# A nanobody against a fructose PTS IIA subunit, mutation by mutation

A phenylalanine on a loop marked this site on the target, the fructose PTS transporter subunit IIA from Lachnospiraceae. The same loop offered an isoleucine and tyrosines, and a neighbouring helix mixed hydrophobic side chains with serines and an arginine.

The target sequence was: MLPMINRNCMIRENEPLNKAEIIEKMVNVFHTEGYLNDRDLFHKDILAREEVFSTYIGYGIGLPHGKSDAVKDAGIAVAKLKHPVTWNEASGESVDLILMIAVKAGEGNDLHLQVISKLSRLLMHEDFRDQLKNGDLDELHAVLTEKLS

The starting nanobody was: QVQLVESGGGLVQAGGSLRLSCAASRRLSDFFAIAWFRQAPGKEREFVAKIRIDDGSTTYGDSVKGRFTISRDNAEYLVYLQMDSLKPEDTAVYYCAAQGLRLDYNEPALFHYWGQGTQVTVSS

Predicted complex (target, then binder):
């Protein structure tokens, strides 16, 4: 069973991208690291969830997430963006930090809400947000492992 | 520190009405949404109604739809729950709750701030 927090699922993106491009890149990271049984199905499920309402949660942070039959092991992927990406087209709100959550559908349905709930409570704190945004990826891995394990 | 204080609860006859108030210690614009939940003895907290602060849109639980109305005042510190056509099944402690992040879910676990609750008792 792969760990929820994996340093190899954390990236720094230096090129300007749009929302669709960074979502696809993060889905590919999950797939390359063995978290997905079906890359295309997971990608579709994440996009379908975004269509319900944008996962812009405030503070320049996007939280794309979805339960999917395509998920082998639960995980969190992180992207730190040099160039902010519009996450809510209607409002023009942009993100420079993305935490993508993958959870297997139908297995422990509460896990999806437990992960989102715990992460959201941490993200309410400015010092936690600052650690994620200002630290390098090794520091980000350490903080997330400590707070979410 | 955020504080939410409910008021307006009490005893009322079936078919009657009550209006609950939730006073926030901060401007409502500091929150994504304000909601009412209720909890009857021996039951889990149940979603009642939510108002999104950004666009004013409202959502209701199926059991109260058409009878309850959530609204906010112009002073931007108060949220109301108008409860009409009350039934004995509406008897519960009613809680005001707030979302500090834009996570548009109605599960109690995704509300970050909670009031202490106000009792509503509907007699038959």
């Amino acid at each position: 069973m792969l760990p929820m927090i994996n340093r190899n699922c954390m990236i720094r993106e230096n090129e300007p991208l749009n929302k669709a491009e960074i979502i696809e890149k993060m889905v590919n990271v999950f797939h390359t690291e063995g978290y997905l049984n079906d890359r295309d199905l997971f990608h579709k499920d994440i996009l379908a969830r975004e269509e319900v309402f944008s996962t812009y949660i405030g503070y320049g942070i996007g939280l794309p997430h979805g339960k999917s039959d395509a998920v082998k092991d639960a995980g969190i992927a992180v992207a730190k963006l040099k160039h902010p990406v519009t996450w809510n087209e209607a409002s023009g709100e942009s993100v420079d930090l993305i935490l993508m959550i993958a959870v297997k559908a139908g297995e422990g349905n509460d896990l999806h809400l437990q992960v989102i709930s715990k992460l959201s409570r941490l993200l309410m704190h400015e010092d936690f947000r600052d650690q994620l945004k200002n630290g390098d990826l090794d520091e980000l891995h350490a903080v997330l492992t400590e707070k979410l394990s | 520190q955020v504080q939410l204080v409910e008021s307006g609860g009490g005893l009322v006859q079936a078919g009657g009405s009550l209006r609950l108030s939730c006073a926030a210690s901060r401007r409502l614009s500091d929150f994504f949404a304000i909601a009412w939940f209720r909890q009857a003895p021996g039951k889990e907290r149940e979603f009642v109604a939510k108002i999104r602060i950004d666009d004013g849109s409202t959502t209701y639980g199926d059991s109260v739809k058409g009878r309850f109305t959530i609204s906010r005042d112009n002073a931007e510190y108060l949220v109301y729950l108008q409860m009409d056509s009350l039934k004995p099944e509406d008897t519960a402690v009613y809680y005001c709750a707030a979302q500090g992040l834009r996570l548009d879910y109605n599960e109690p676990a995704l509300f970050h701030y909670w009031g202490q609750g106000t009792q509503v008792t509907v007699s038959s």

Every structure and every effect on binding here came from computation rather than experiment. Residues were numbered sequentially along each chain, with no antibody scheme.

The starting binder engaged through CDR3, which bridged the target's loop at F53 to Y59 and its helix at L113 to M124. Each variant was built on the current lead, the best design up to that point, and judged against it.

## L to I at position 101, L to N at position 110

Binder L101 lay against target I57, Y59, S120 and M124, and binder L110 against I116 and S117 on the helix. With both mutated, predicted affinity fell far below that of the starting design.

The variant could not be placed reliably. Branching near the backbone at 101 or a polar amide beside target I116 could each have spoiled the fit.

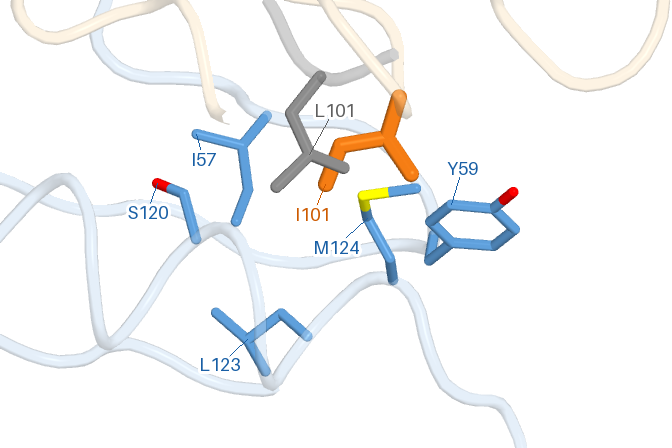
L to I at position 101, with the old side chain gray, the new one orange, and target I57, Y59, S120, L123 and M124 blue. Each close-up shows one of several predicted models, with close polar atoms joined by dashes; the description keeps to bonds found in a majority of the models.

## L to I at position 103

Binder L103 rested on target I57 and I116. Carrying isoleucine there, the nanobody was predicted to bind more strongly, and it became the current lead.

The new side chain only grazed target S120, so the contacts did not explain the gain.

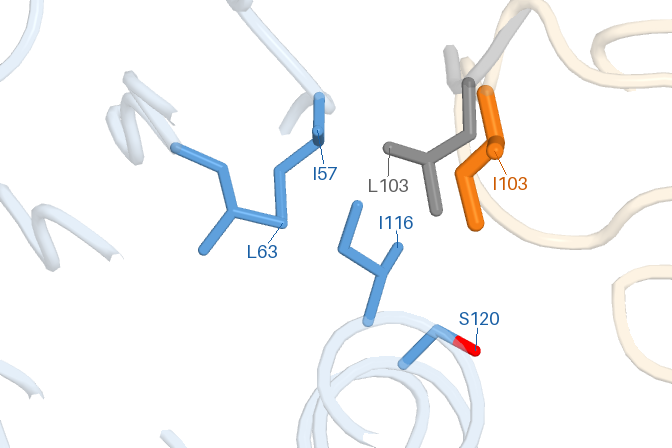
L to I at position 103, with target I57, L63, I116 and S120.

## F to R at position 111

Binder F111 only brushed target R121. The computed call for arginine was that binding went sharply down.

No dependable binding mode emerged. Perhaps the ring supported the CDR3 fold, or the added positive charge sat badly near target R121.

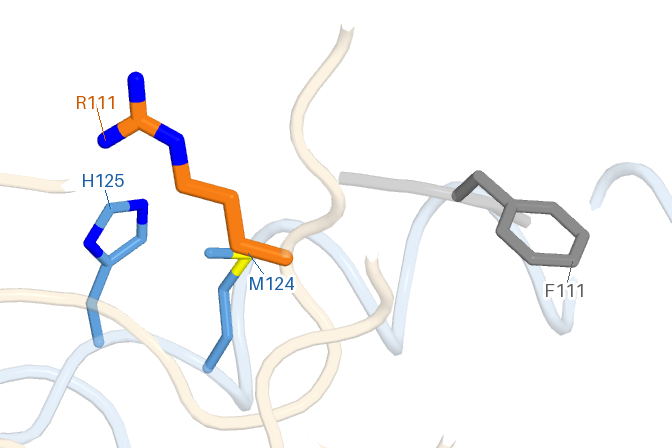
F to R at position 111, with target M124 and H125.

## L to Y at position 101, R to S at position 102

Binder L101 sat among target I57, Y59, S120, L123 and M124, while R102 made a main-chain hydrogen bond with target I57 and a salt bridge with E93. After the double mutation, modelled affinity was greatly diminished.

The complex was too uncertain to read. Tyrosine may have been too bulky for the leucine's niche, though losing the arginine could also have mattered.

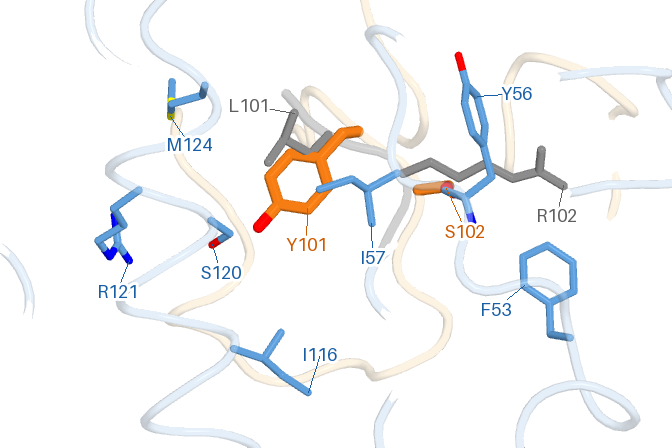
L to Y at position 101 and R to S at position 102, with target F53, Y56, I57, S120 and M124.

## D to N at position 104, A to L at position 109

Binder D104 leaned on target F53, and the backbone of A109 hydrogen-bonded to target S117 and R121. With these mutations, the nanobody was expected to be a stronger binder, and both were carried forward.

N104 kept the F53 contact, while L109 kept the backbone bonds and added packing against target L113 and S117. Either the extra hydrophobic surface or the removal of a negative charge could have helped.

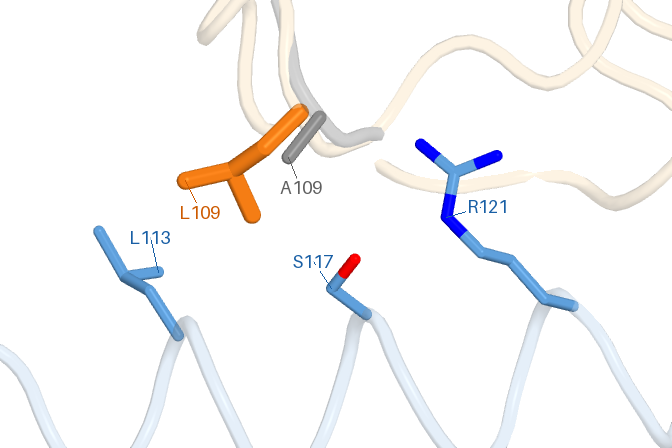
A to L at position 109, with target L113, S117 and R121.

## Y to W at position 113

Binder Y113, at the end of CDR3, covered target M124. For tryptophan, predicted binding came out flat, and the current lead kept its tyrosine.

W113 lay on the same methionine and reached nothing new, suggesting that the smaller ring already did the job.

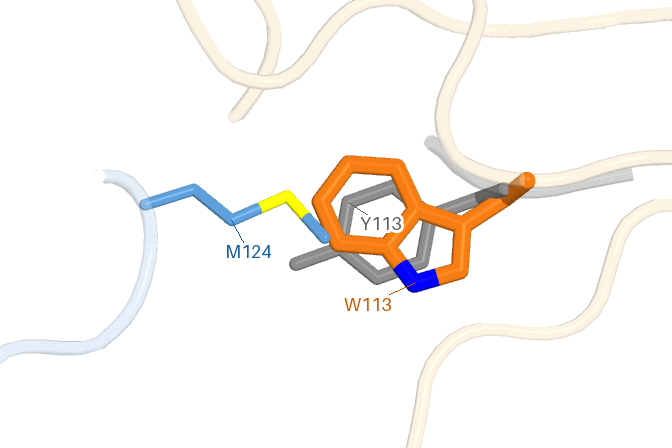
Y to W at position 113, with target M124.

## L to H at position 101, H to L at position 112

Binder L101 occupied the largely hydrophobic patch between the target's loop and helix, and binder H112 hydrogen-bonded to target S120 while touching M124. Exchanging the two left computed affinity far lower than the current lead's.

There was no trustworthy pose to inspect. A polar ring in that patch and the loss of the bond to S120 were both plausible causes.

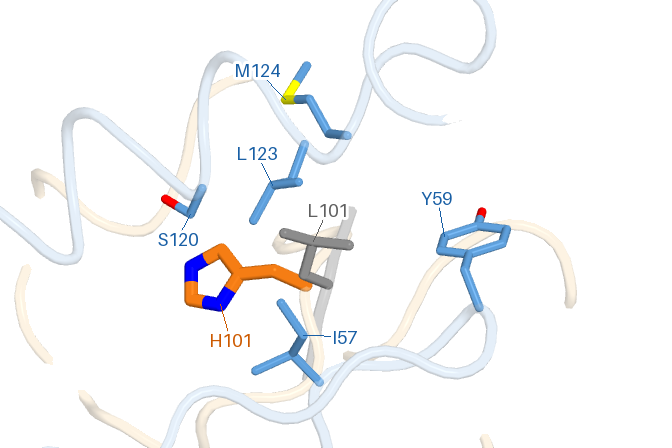
L to H at position 101, with target I57, Y59, S120, L123 and M124.

## N to D at position 104, L to E at position 109

Binder N104 touched target F53, and L109 lay along target L113 and S117. Carrying acids at both positions, the variant was predicted to be a weaker binder.

D104 still met F53, and E109 preserved the backbone bonds to target S117 and R121, but the leucine's packing was gone. That loss, the added negative charge, or both probably accounted for the decline.

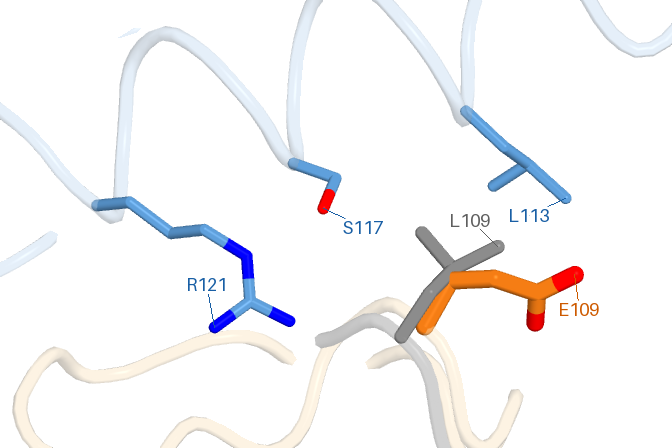
L to E at position 109, with target L113, S117 and R121.

## I to Y at position 103

Binder I103 made only glancing contact with target S120. The call for tyrosine was a steep drop in modelled binding.

The nanobody no longer settled into a credible position. Sparse contact evidently did not mean spare room, and the ring may have forced CDR3 out of shape.

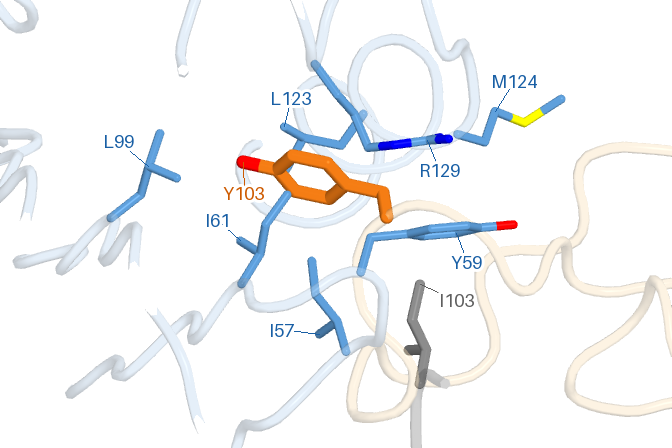
I to Y at position 103, with target I57, Y59, I61, L123 and M124.

## Y to S at position 113

The ring of binder Y113 rested on target M124. With serine in its place, predicted affinity was diminished.

S113 made no lasting target contact, and the backbone hydrogen bond from binder F111 to target R121 also disappeared. Since tryptophan had been tolerated, a large ring here probably both covered the methionine and steadied the nearby backbone.

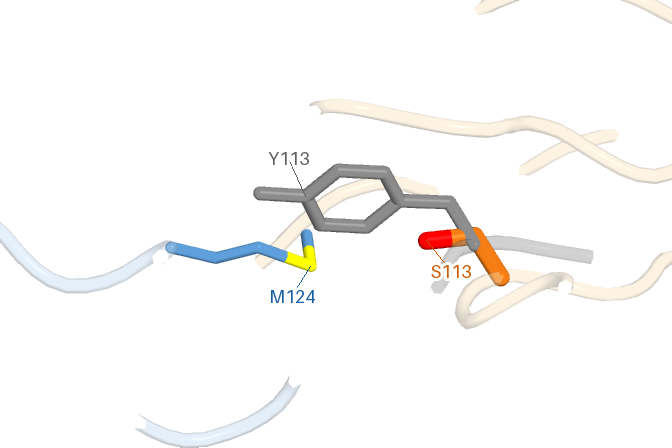
Y to S at position 113, with target M124.

## P to G at position 108

Binder P108 sat within CDR3 without consistently touching the target. Carrying glycine, the nanobody was expected to bind far more weakly.

Its placement became uncertain, and no direct contact explained why. Proline restricts the backbone whereas glycine frees it, so P108 may have held its neighbours in position against the target's helix.

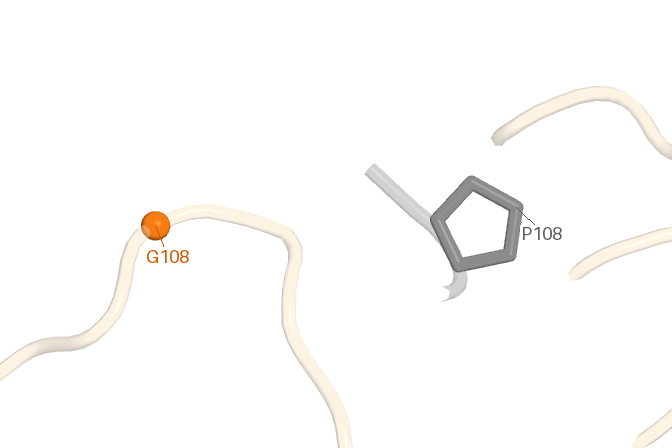
P to G at position 108, with no target residue near enough to be drawn.

## G to A at position 100

Binder G100 just skimmed target Y59. For alanine, computed binding was up, and this variant became the current lead.

A100 only brushed target M124, but binder F32 in CDR1, R52 in CDR2 and R102 all gained contact with target F53, while the salt bridge from R102 to target E93 was lost. The methyl group probably acted indirectly, by biasing the loop's conformation.

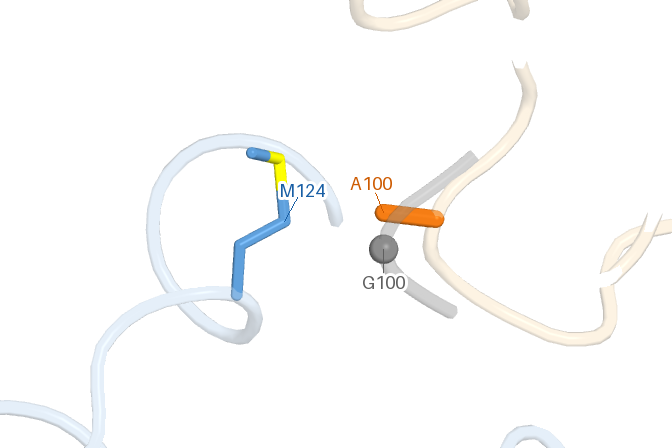
G to A at position 100, with target M124.

## F to Y at position 32, L to Y at position 109

Binder F32 touched target F53, and L109 lay against target L113 and S117. With tyrosine at both, predicted affinity was about unchanged, and neither mutation was kept.

Y32 shifted to target G58, and Y109 retained the leucine's contacts while adding a hydrogen bond to target D110. Binder R102 regained target E93 but lost its bond to the S54 backbone, and both it and binder R52 left F53. These gains and losses may have cancelled.

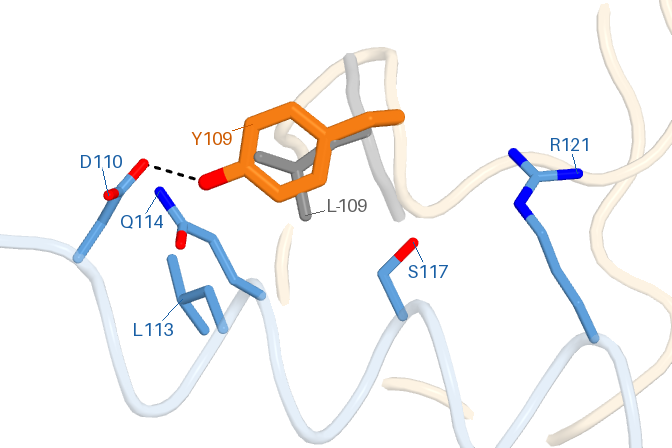
L to Y at position 109, with target D110, L113, Q114, S117 and R121.

## R to K at position 52

Binder R52 reached from CDR2 to target F53. Carrying lysine, the variant was predicted to bind much like the current lead, which stayed in place.

K52 had no persistent target contact, binder F32 and R102 also left F53, and R102 lost its bond to target S54. In apparent compensation, binder Y105 met F53, L109 reached target Q114, and the salt bridge to E93 returned.

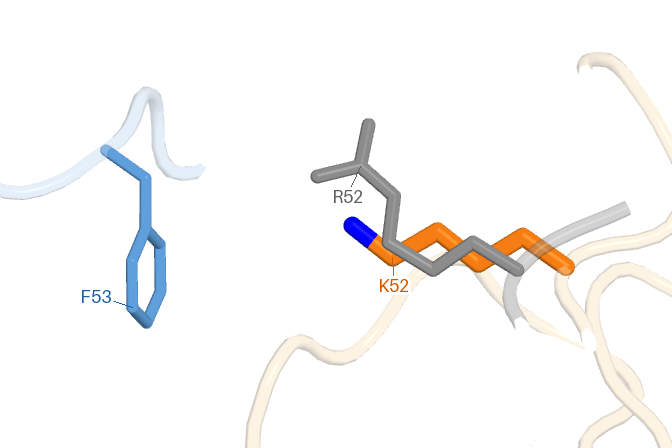
R to K at position 52, with target F53.

## I to L at position 103, N to K at position 104

By now binder I103 sat against target I57 and I116, and N104 against F53. The modelled call for this pair was that binding went up, and both mutations entered the current lead.

L103 made only light contacts, whereas K104 lay across target V52 as well as F53. Binder F32 moved from F53 to target G58 and Y59, and L109 traded target L113 for Q114. Lysine's long aliphatic stem plausibly suited the hydrophobic loop, although its effect was not separated from the leucine's.

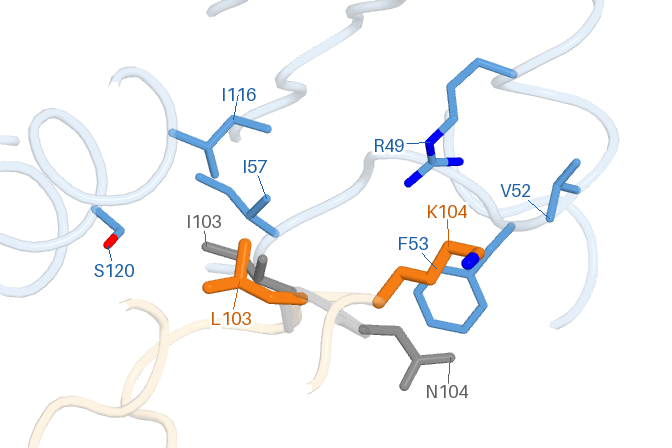
I to L at position 103 and N to K at position 104, with target V52, F53, I57, I116 and S120.

## K to D at position 104

Binder K104 spanned target V52 and F53. With aspartate as the only mutation, predicted affinity was greatly reduced.

D104 kept F53 but not V52. Binder F32 and R52 lost their hold on the target's loop, although L103 settled onto target I57 and I116 and the E93 salt bridge re-formed. The position clearly mattered in its own right, probably because a short carboxylate covered this nonpolar surface poorly.

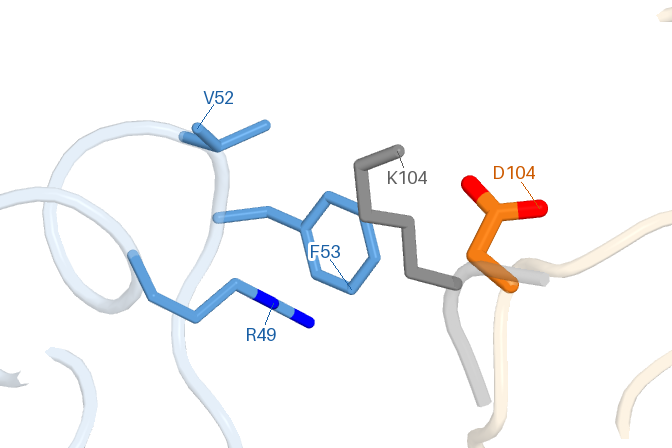
K to D at position 104, with target R49, V52 and F53.

## R to Y at position 102, L to F at position 103

Binder R102 lay along target F53, Y56 and I57 and hydrogen-bonded to the backbone of S54, Y56 and I57. L103 lightly touched target F53, I57, I116 and S120. Carrying two aromatics there, the nanobody was expected to be a far weaker binder.

No convincing complex formed. Tyrosine could hardly have reproduced arginine's side-chain hydrogen bonds, and phenylalanine may have crowded position 103, as suspected earlier for tyrosine.

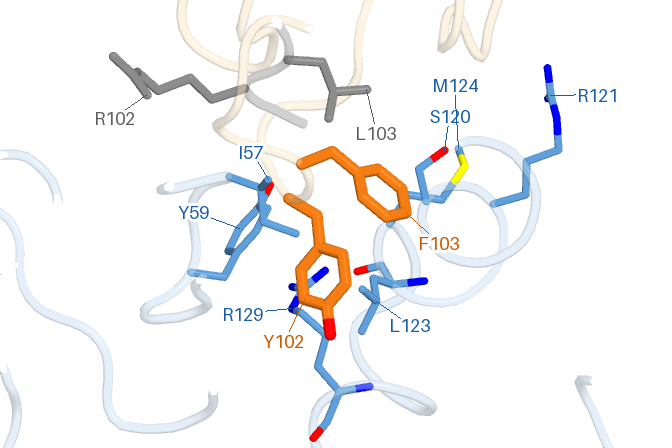
R to Y at position 102 and L to F at position 103, with target I57, Y59, S120, R121 and M124.

## L to I at position 101, L to V at position 110

Binder L101 nestled among target I57, Y59, S120, L123 and M124, and binder L110 rested on target I116 and S117. For this pair, computed binding was heavily down.

The pose was again unreliable. Both replacements stayed hydrophobic but branched at the beta carbon, which suggested that shape mattered at one or both positions.

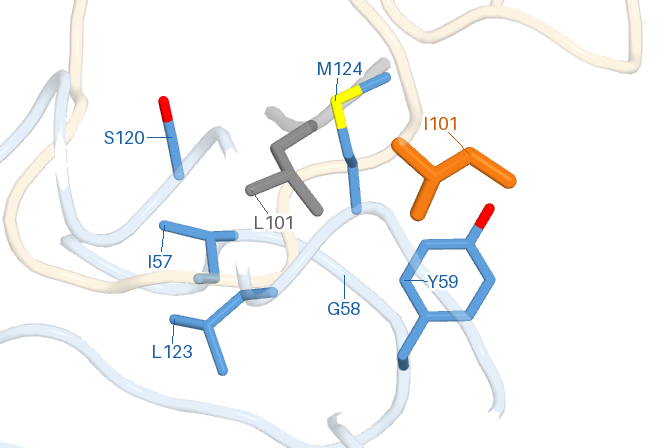
L to I at position 101, with target I57, G58, Y59, S120, L123 and M124.

## The final design and what this target wanted

The best design overall was the variant that introduced L103 and K104 together. It differed from the start by G to A at position 100, D to K at position 104 and A to L at position 109, with position 103 back at leucine. It was predicted to bind far better than the start, through a confidently modelled interface.

Its sequence was: QVQLVESGGGLVQAGGSLRLSCAASRRLSDFFAIAWFRQAPGKEREFVAKIRIDDGSTTYGDSVKGRFTISRDNAEYLVYLQMDSLKPEDTAVYYCAAQALRLKYNEPLLFHYWGQGTQVTVSS

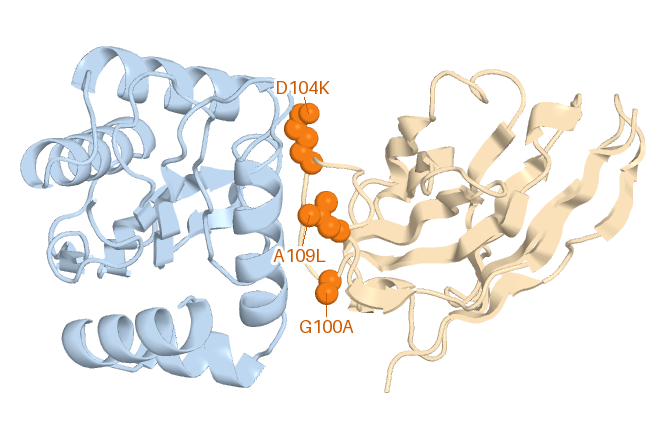
The final complex, with the target pale blue, the binder pale orange, and side chains that differ from the start as orange spheres.

The predictions favored a CDR3 that gripped the target's loop and helix together, with binder L101 between them. On the loop side, they favored arginine at 102 bonding to the target backbone and lysine at 104 across V52 and F53, while the salt bridge to target E93 appeared dispensable. Binder Y105 hydrogen-bonded to target R49 and H65 but was never varied.

On the helix side, the favored binder had a large uncharged residue at 109, leucine at 110, histidine at 112 bonding to target S120, and an aromatic ring at 113 over target M124. The case for binder L101, R102, L110 and H112 rested on their contacts and on paired mutations only. Alanine at 100 and proline at 108 were each preferred to glycine, probably for shaping the loop.

The predictions argued against aromatics at binder position 103, aspartate at 104, arginine at 111 and serine at 113, and against assuming that a residue with little target contact was free to change.